Scientist: A tryptophan sits in a loop of our target, a RES domain-containing protein, right where an 87-residue minibinder is modelled to dock.

The target sequence is: MSHPIVNRYEEACQVIEDLGVVPLSNFIPGQPSLVSITQEAAWHTGTGTDPWLWRDRFAGEGVAAYGRFRAGKPLLISREIFPLVRCLLAPSETVADRYAAGILARPAARIYECVQGNEGIDVRTLRMLTGMQGTSDKRAFDGSLTDLQSTADIVISGISERLNEHGNKSGWNSTCYMLADHWMELHGIASVQFTREEAKTKLFAWIEQRWDESAIRYLERKFE

The starting binder is: GMTKEELRAEMLRLLRPGLGDDIDDFLEDNADVDFDDSDFEDASLEGLEMAARILKTASSMMDIYDDPFFNRYKGIILGAARIVRAQ

Folding the sequences together gives this model.
């Protein structure tokens, strides 16, 4: 199902609400993406019409959860269906229990604890506080962030800017992270209590009337 | 509009605050990419314009791989990053 090109943040919010899941790029067959519904010339302009800058606004305003969520690539999941998706993706065991059971690696457990104690922490500070700032630690650190997003334990909460004394950007931005539970609480998004099987049934009933068949099959495979 | 020379200078200026761990991590993450300094030095005007725009709105090292347009211009950006590190 196609969507017209949008040029405004609020129009993109409506697309996210309508579809429930919108990838940033064209990696879901048959599913509109932030790229496919916007003008290429608007990207990276640094203006209010720049879809690259919308991605953290969706998260910061509670419109959509932003993260990799089992897909390994960035997704925007509407506030309406995110509680349902969390039931599907989140293990019943806590992070601590998964670590104790050998299911979750030590770096991921350390990262989770650090985010829990410092909600909204930027990735540079997170790397420093977990002792993973060395180049040899980068792969384990990045893999652990991806793992924690795959189970919806953490979400991207925003982007922080480095500014000079004149208020102008002076360096690289930093991604910020928050526990998914905290993000939901912050934005008044109630959790729901379904088993994984119940959540899968409800989610796929919801998308069946909204998505192209190829997109449904993609999501079924990835959220298995 | 900016000339190619002006855009190259701008890209190096935008990358310089990342000198040290950020640029080292970036180059290590992309060690398997086949590029060299000529990807930056010989880039088209359009390529330099877009690469500079990407850098102006640059994400963290984690987020740059979320950018749908990064792969198209990564040789230009990696080439510039190598030059900055060598300075």
């Amino acid at each position: 199902m196609s969507h017209p090109i949008v040029n405004r943040y609020e129009e993109a919010c409506q697309v996210i609400e309508d579809l429930g899941v919108v990838p940033l790029s064209n990696f879901i067959p048959g599913q509109p993406s932030l790229v496919s519904i916007t003008q290429e010339a608007a990207w990276h302009t640094g203006t209010g019409t720049d879809p690259w800058l919308w991605r953290d606004r969706f998260a910061g305003e509670g419109v959509a959860a932003y993260g990799r969520f089992r897909a390994g690539k960035p997704l925007l999941i509407s506030r309406e269906i995110f509680p349902l998706v969390r039931c599907l993706l989140a293990p019943s065991e806590t992070v601590a229990d998964r670590y104790a059971a050998g299911i979750l690696a030590r770096p991921a457990a350390r990262i989770y604890e650090c985010v829990q104690g410092n909600e909204g922490i930027d990735v540079r500070t997170l790397r420093m506080l977990t002792g993973m700032q060395g180049t040899s630690d980068k792969r384990a650190f990045d893999g652990s962030l991806t793992d924690l997003q795959s189970t919806a334990d953490i979400v991207i909460s925003g982007i922080s800017e480095r500014l000079n004394e004149h208020g102008n950007k002076s360096g690289w931005n930093s991604t910020c992270y928050m526990l998914a539970d905290h993000w939901m609480e912050l934005h008044g998004i109630a959790s729901v209590q379904f088993t994984r099987e119940e959540a899968k049934t409800k989610l796929f009933a919801w998308i069946e009337q909204r998505w192209d068949e190829s997109a449904i099959r993609y999501l079924e495979r990835k959220f298995e | 509009g900016m000339t190619k020379e002006e855009l190259r200078a701008e890209m190096l200026r935008l990358l310089r605050p990342g000198l040290g761990d950020d640029i080292d991590d970036f180059l290590e993450d992309n060690a398997d990419v086949d590029f060299d300094d000529s990807d930056f030095e010989d880039a088209s005007l359009e390529g330099l314009e877009m690469a500079a725009r990407i850098l102006k709105t640059a994400s963290s090292m984690m987020d740059i791989y979320d950018d749908p347009f990064f792969n198209r211009y990564k040789g230009i950006i990696l080439g510039a990053a190598r030059i900055v590190r060598a300075q």

Colleague: Every structure and binding outcome here is a prediction, with no measured affinity behind it.

Scientist: Take K to D at position 56, in binder helix 4. The lysine has a backbone hydrogen bond to target K169.

Colleague: That mutant comes out far behind in the prediction, with no reliable docking. Charge attraction would favor aspartate near K169, so this contact doesn't explain it.

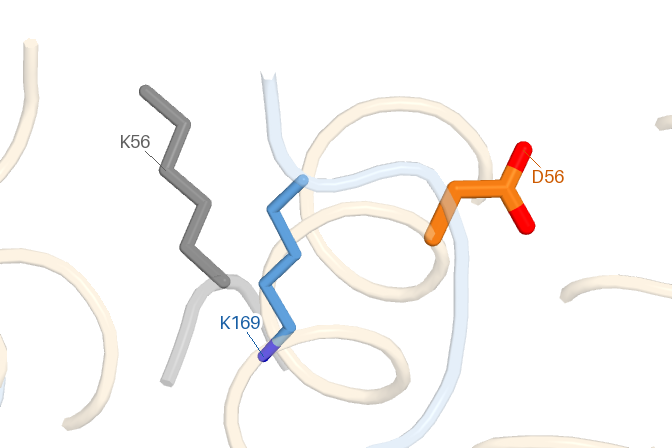
K to D at position 56, overlaid on the earlier pose near target K169, with the old side chain gray, the new orange and the target blue. The close-ups each come from a single predicted structure, whose polar contacts are dashed; the discussion ignores those that don't recur across predictions.

Scientist: What about L to G at position 14 with R to K at position 72? The leucine grazes target W172; the arginine pairs with target E40.

Colleague: It comes out level. Lysine keeps the salt bridge, while binder L19 takes over from L15 against W172, perhaps compensating.

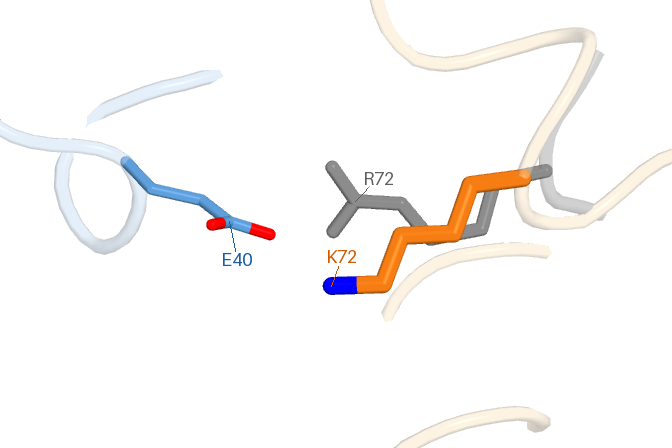
R to K at position 72, beside target E40.

Scientist: And F to I at position 69, where helix 6 rests against target E40 and W43?

Colleague: No real change. Isoleucine keeps both contacts and adds target H44, so a ring seems optional.

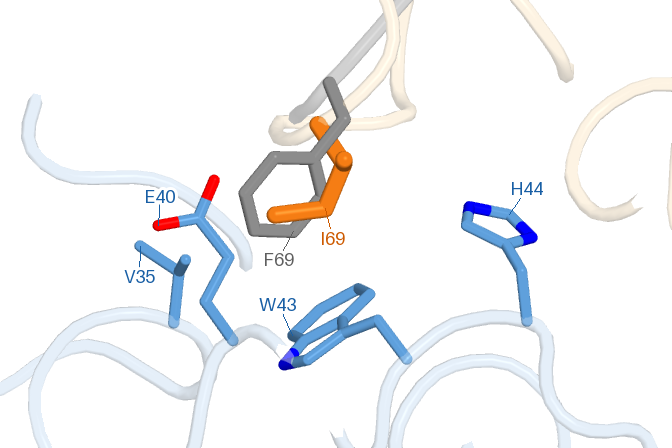
F to I at position 69, with target V35, E40, W43 and H44.

Scientist: Helix 4 has a leucine against target W172. How does L to M at position 55 fare?

Colleague: About even with the start. Methionine makes a backbone hydrogen bond to W172, and gains and losses elsewhere may cancel.

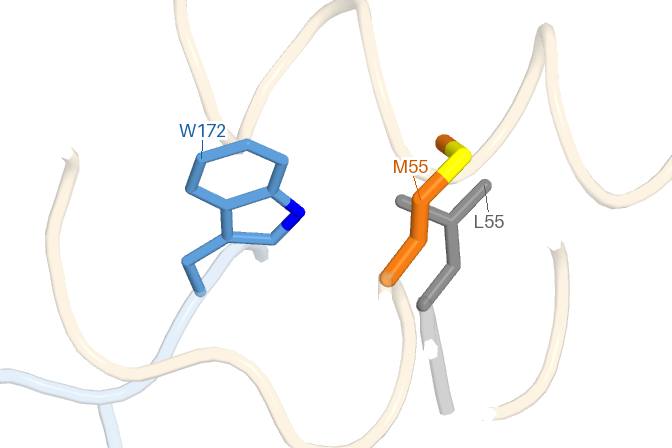
L to M at position 55, beside target W172.

Scientist: Consider I to Q at position 64 with D to E at position 67. The isoleucine touches target W172; the aspartate hydrogen-bonds to target H44 and touches W52.

Colleague: The pair falls far behind, without a dependable pose. Glutamine may suit the tryptophan poorly, or the longer glutamate may crowd its site; their effects can't be separated.

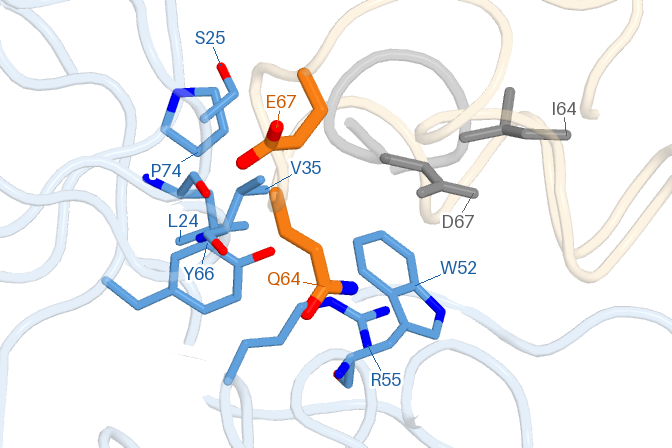
I to Q at position 64 and D to E at position 67, overlaid on the earlier pose near target W52, R55 and Y66.

Scientist: What of D to W at position 22? That helix 2 aspartate forms a salt bridge with target R124.

Colleague: The prediction hardly moves. The new ring lies against target W172, apparently trading a charge pair for comparable packing.

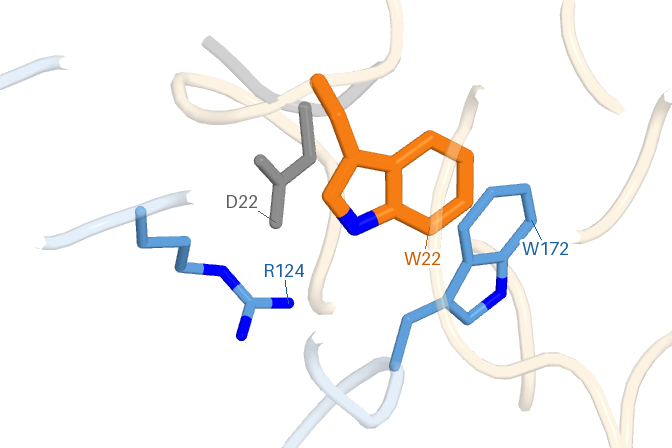
D to W at position 22, with target R124 and W172.

Scientist: Suppose we combine E to I at position 28 and S to E at position 59. The glutamate touches target T135, and the serine hydrogen-bonds to target R55.

Colleague: This comes out far behind the start, which remains the working design. No trustworthy pose emerges. Position 59 may lack room for glutamate, but either replacement could be responsible.

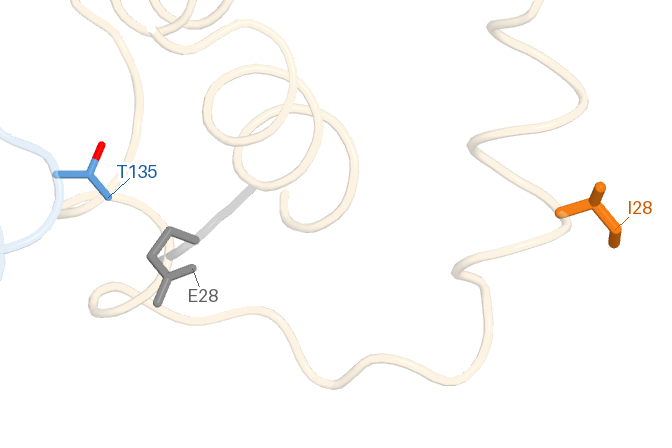
E to I at position 28, overlaid on the earlier pose near target T135.

Scientist: How about D to S at position 67, the loop aspartate against target H44 and W52?

Colleague: Serine comes out ahead in the prediction, and this becomes the working design. It keeps the H44 hydrogen bond and W52 contact. A small, uncharged hydroxyl probably sits more comfortably by those rings than a carboxylate, which is costly to take out of water.

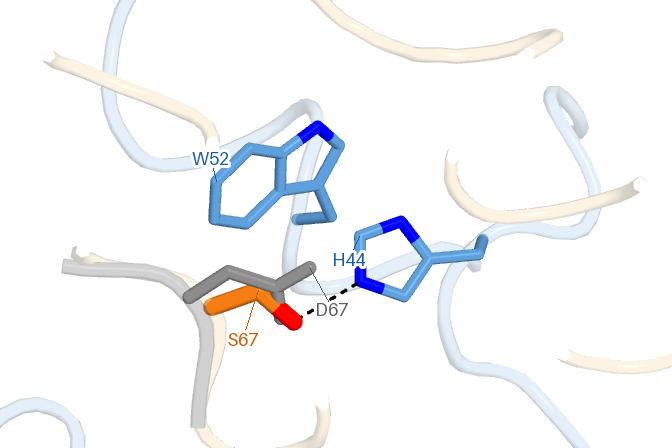
D to S at position 67, with target H44 and W52.

Scientist: And P to E at position 17, in helix 1? The proline just brushes target S170 and G171.

Colleague: That comes out ahead too, and is carried forward. Glutamate only grazes target R162 and G171, but binder L19 meets target W172, and binder D22 switches from target R124 to R127 as other salt bridges drop away. Removing proline may let the helices resettle.

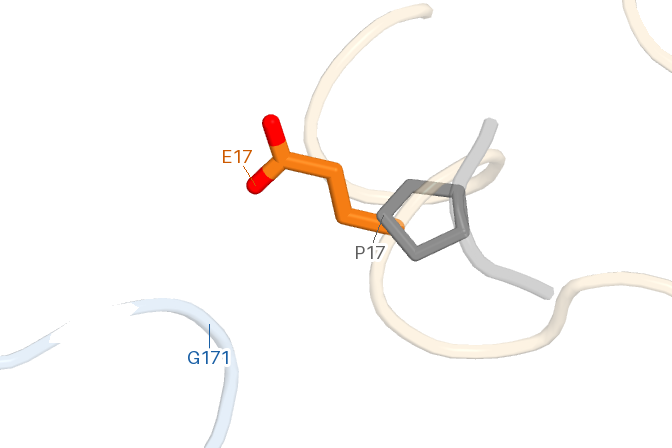
P to E at position 17 near target G171, with the old binder overlaid on the new pose.

Scientist: Binder E28 now forms a salt bridge with target R139. What does E to Q at position 28 do?

Colleague: It ties with the working design, so glutamate stays. Glutamine scarcely reaches R139, suggesting that bridge contributes little.

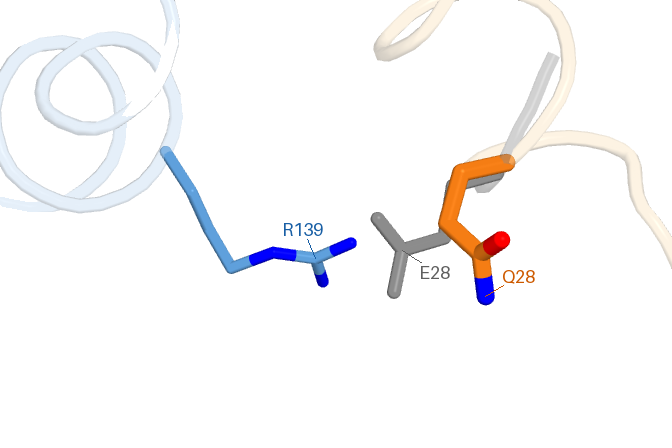
E to Q at position 28, beside target R139.

Scientist: Then D to W at position 63? This helix 5 aspartate touches target W52 and pairs with target R55.

Colleague: The prediction puts it far behind. Tryptophan instead contacts and hydrogen-bonds to target T175, and two salt bridges to target R139 disappear. Leaving R55 without its acidic partner is a likely cost, as is the bulk.

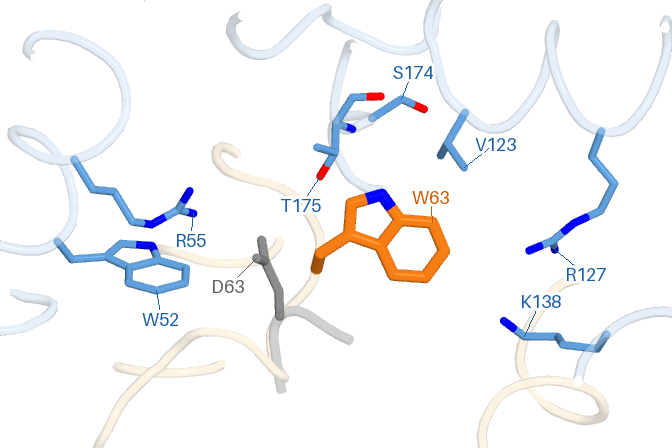
D to W at position 63, with target W52, R55 and T175.

Scientist: What about G to F at position 18, where helix 1 skims target R124 and W172?

Colleague: A draw, and glycine stays. The ring lies against target G171 and W172, but contacts lost elsewhere, including binder D22's salt bridge, may offset that.

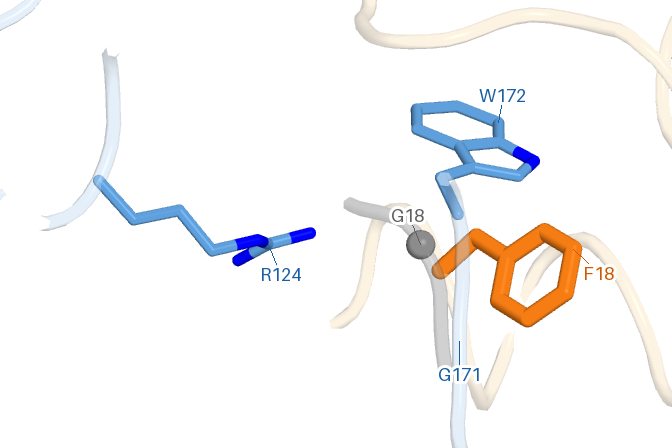
G to F at position 18, with target R124, G171 and W172.

Scientist: Take I to F at position 54, where helix 4 leans on target H44.

Colleague: This mutant comes out behind. Phenylalanine still touches H44, but binder M50 loses its contact there and others rearrange. The larger ring probably disturbs its neighbors' fit.

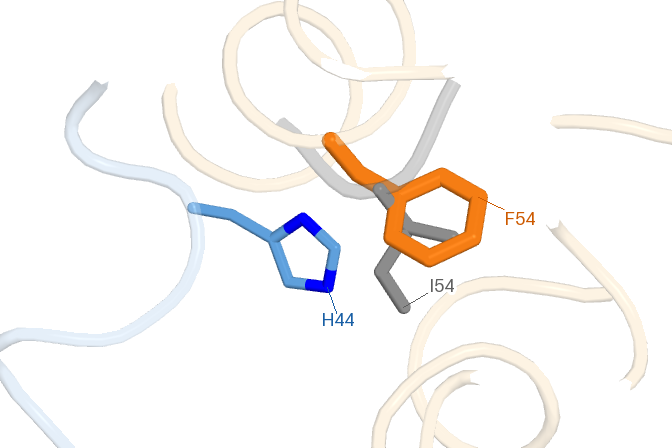
I to F at position 54, beside target H44.

Scientist: And S to F at position 59? That loop serine now lies against target N173 and S174.

Colleague: It also ends up behind. Phenylalanine contacts target I159 and N173, while binder M62 stops packing against target R68. The loop seems to fit better with a small residue.

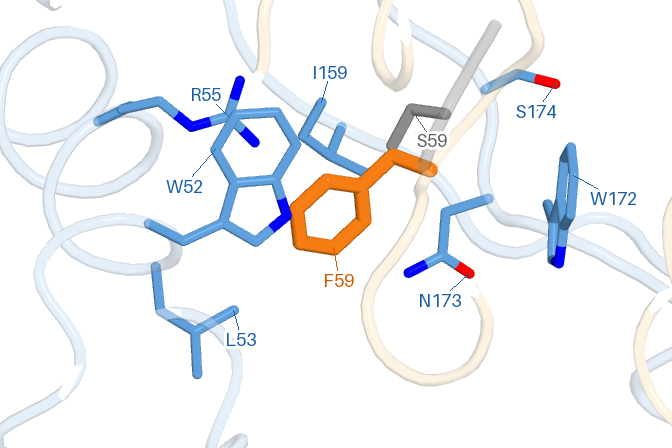
S to F at position 59, with target I159, N173 and S174.

Scientist: How do D to Y at position 25 and K to R at position 56 fare together? The aspartate touches target K138; the lysine now has no lasting contact.

Colleague: They come out ahead in the prediction, and both join the working design. Tyrosine rests against K138, arginine brushes target K169, and binder S59 gains contact with target T175. The ring may suit lysine's hydrocarbon stem, but neither replacement can take the credit alone.

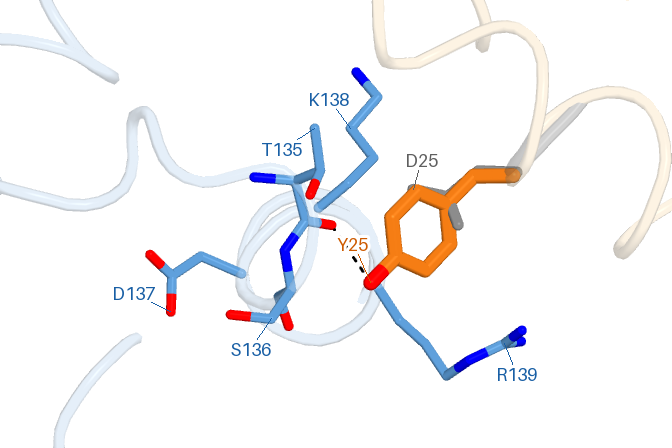
D to Y at position 25, with target T135, K138 and R139.

Scientist: Consider S to D at position 44 with M to S at position 61. The loop serine has no regular target partner; the helix 5 methionine touches target K138.

Colleague: The result is level, so neither is kept. Aspartate finds no partner either, and the new serine lightly touches target K138, D142 and W172. Methionine's bulk appears dispensable.

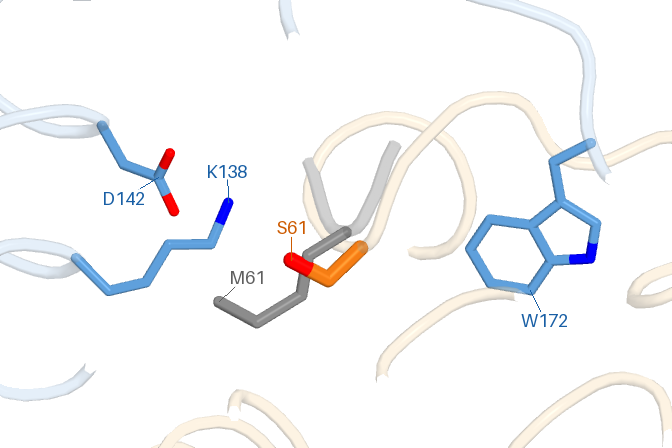
M to S at position 61, with target K138, D142 and W172.

Scientist: What about L to G at position 14 with L to K at position 55? Both leucines make backbone hydrogen bonds to target W172.

Colleague: That mutant lands far behind. Lysine keeps its bond, while glycine hardly reaches W172. The same glycine was tolerated in an earlier background, so I suspect the charge at position 55, though it isn't isolated.

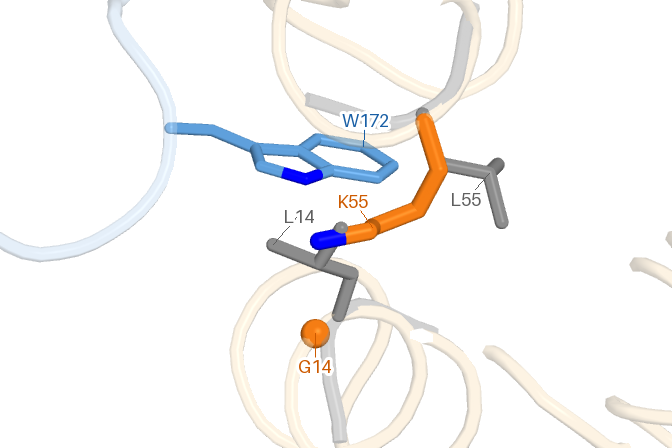
L to G at position 14 and L to K at position 55, beside target W172.

Scientist: Which design is best overall?

Colleague: The one combining P to E at position 17, D to Y at position 25, K to R at position 56 and D to S at position 67. It comes out far ahead of the start, with a confidently predicted interface.

Its sequence is: GMTKEELRAEMLRLLREGLGDDIDYFLEDNADVDFDDSDFEDASLEGLEMAARILRTASSMMDIYDSPFFNRYKGIILGAARIVRAQ

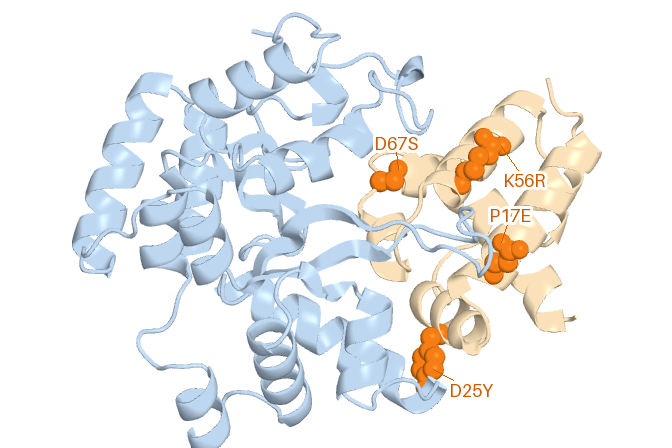
The whole final complex, target pale blue and binder pale orange, with side chains that differ from the start as orange spheres.

Scientist: So what does this target want from a binder?

Colleague: The predictions favor nonpolar side chains around target W172, supplied by binder L19, A58 and I64, with leucine or methionine at position 55. Target H44 is surrounded by binder M50, R53, I54 and T57, and a small hydroxyl is favored at position 67, between target H44 and W52. Binder P68 and a hydrophobic residue at position 69 cover target W43.

Among charges, they favor keeping binder D63 opposite target R55. Binder D66 also pairs with target R68, and either arginine or lysine at position 72 serves target E40. The salt bridges from positions 22 and 28 look more negotiable.

The predictions argue against large aromatic rings at positions 54, 59 and 63, against aspartate at position 56 and, less certainly, against a charge at position 55.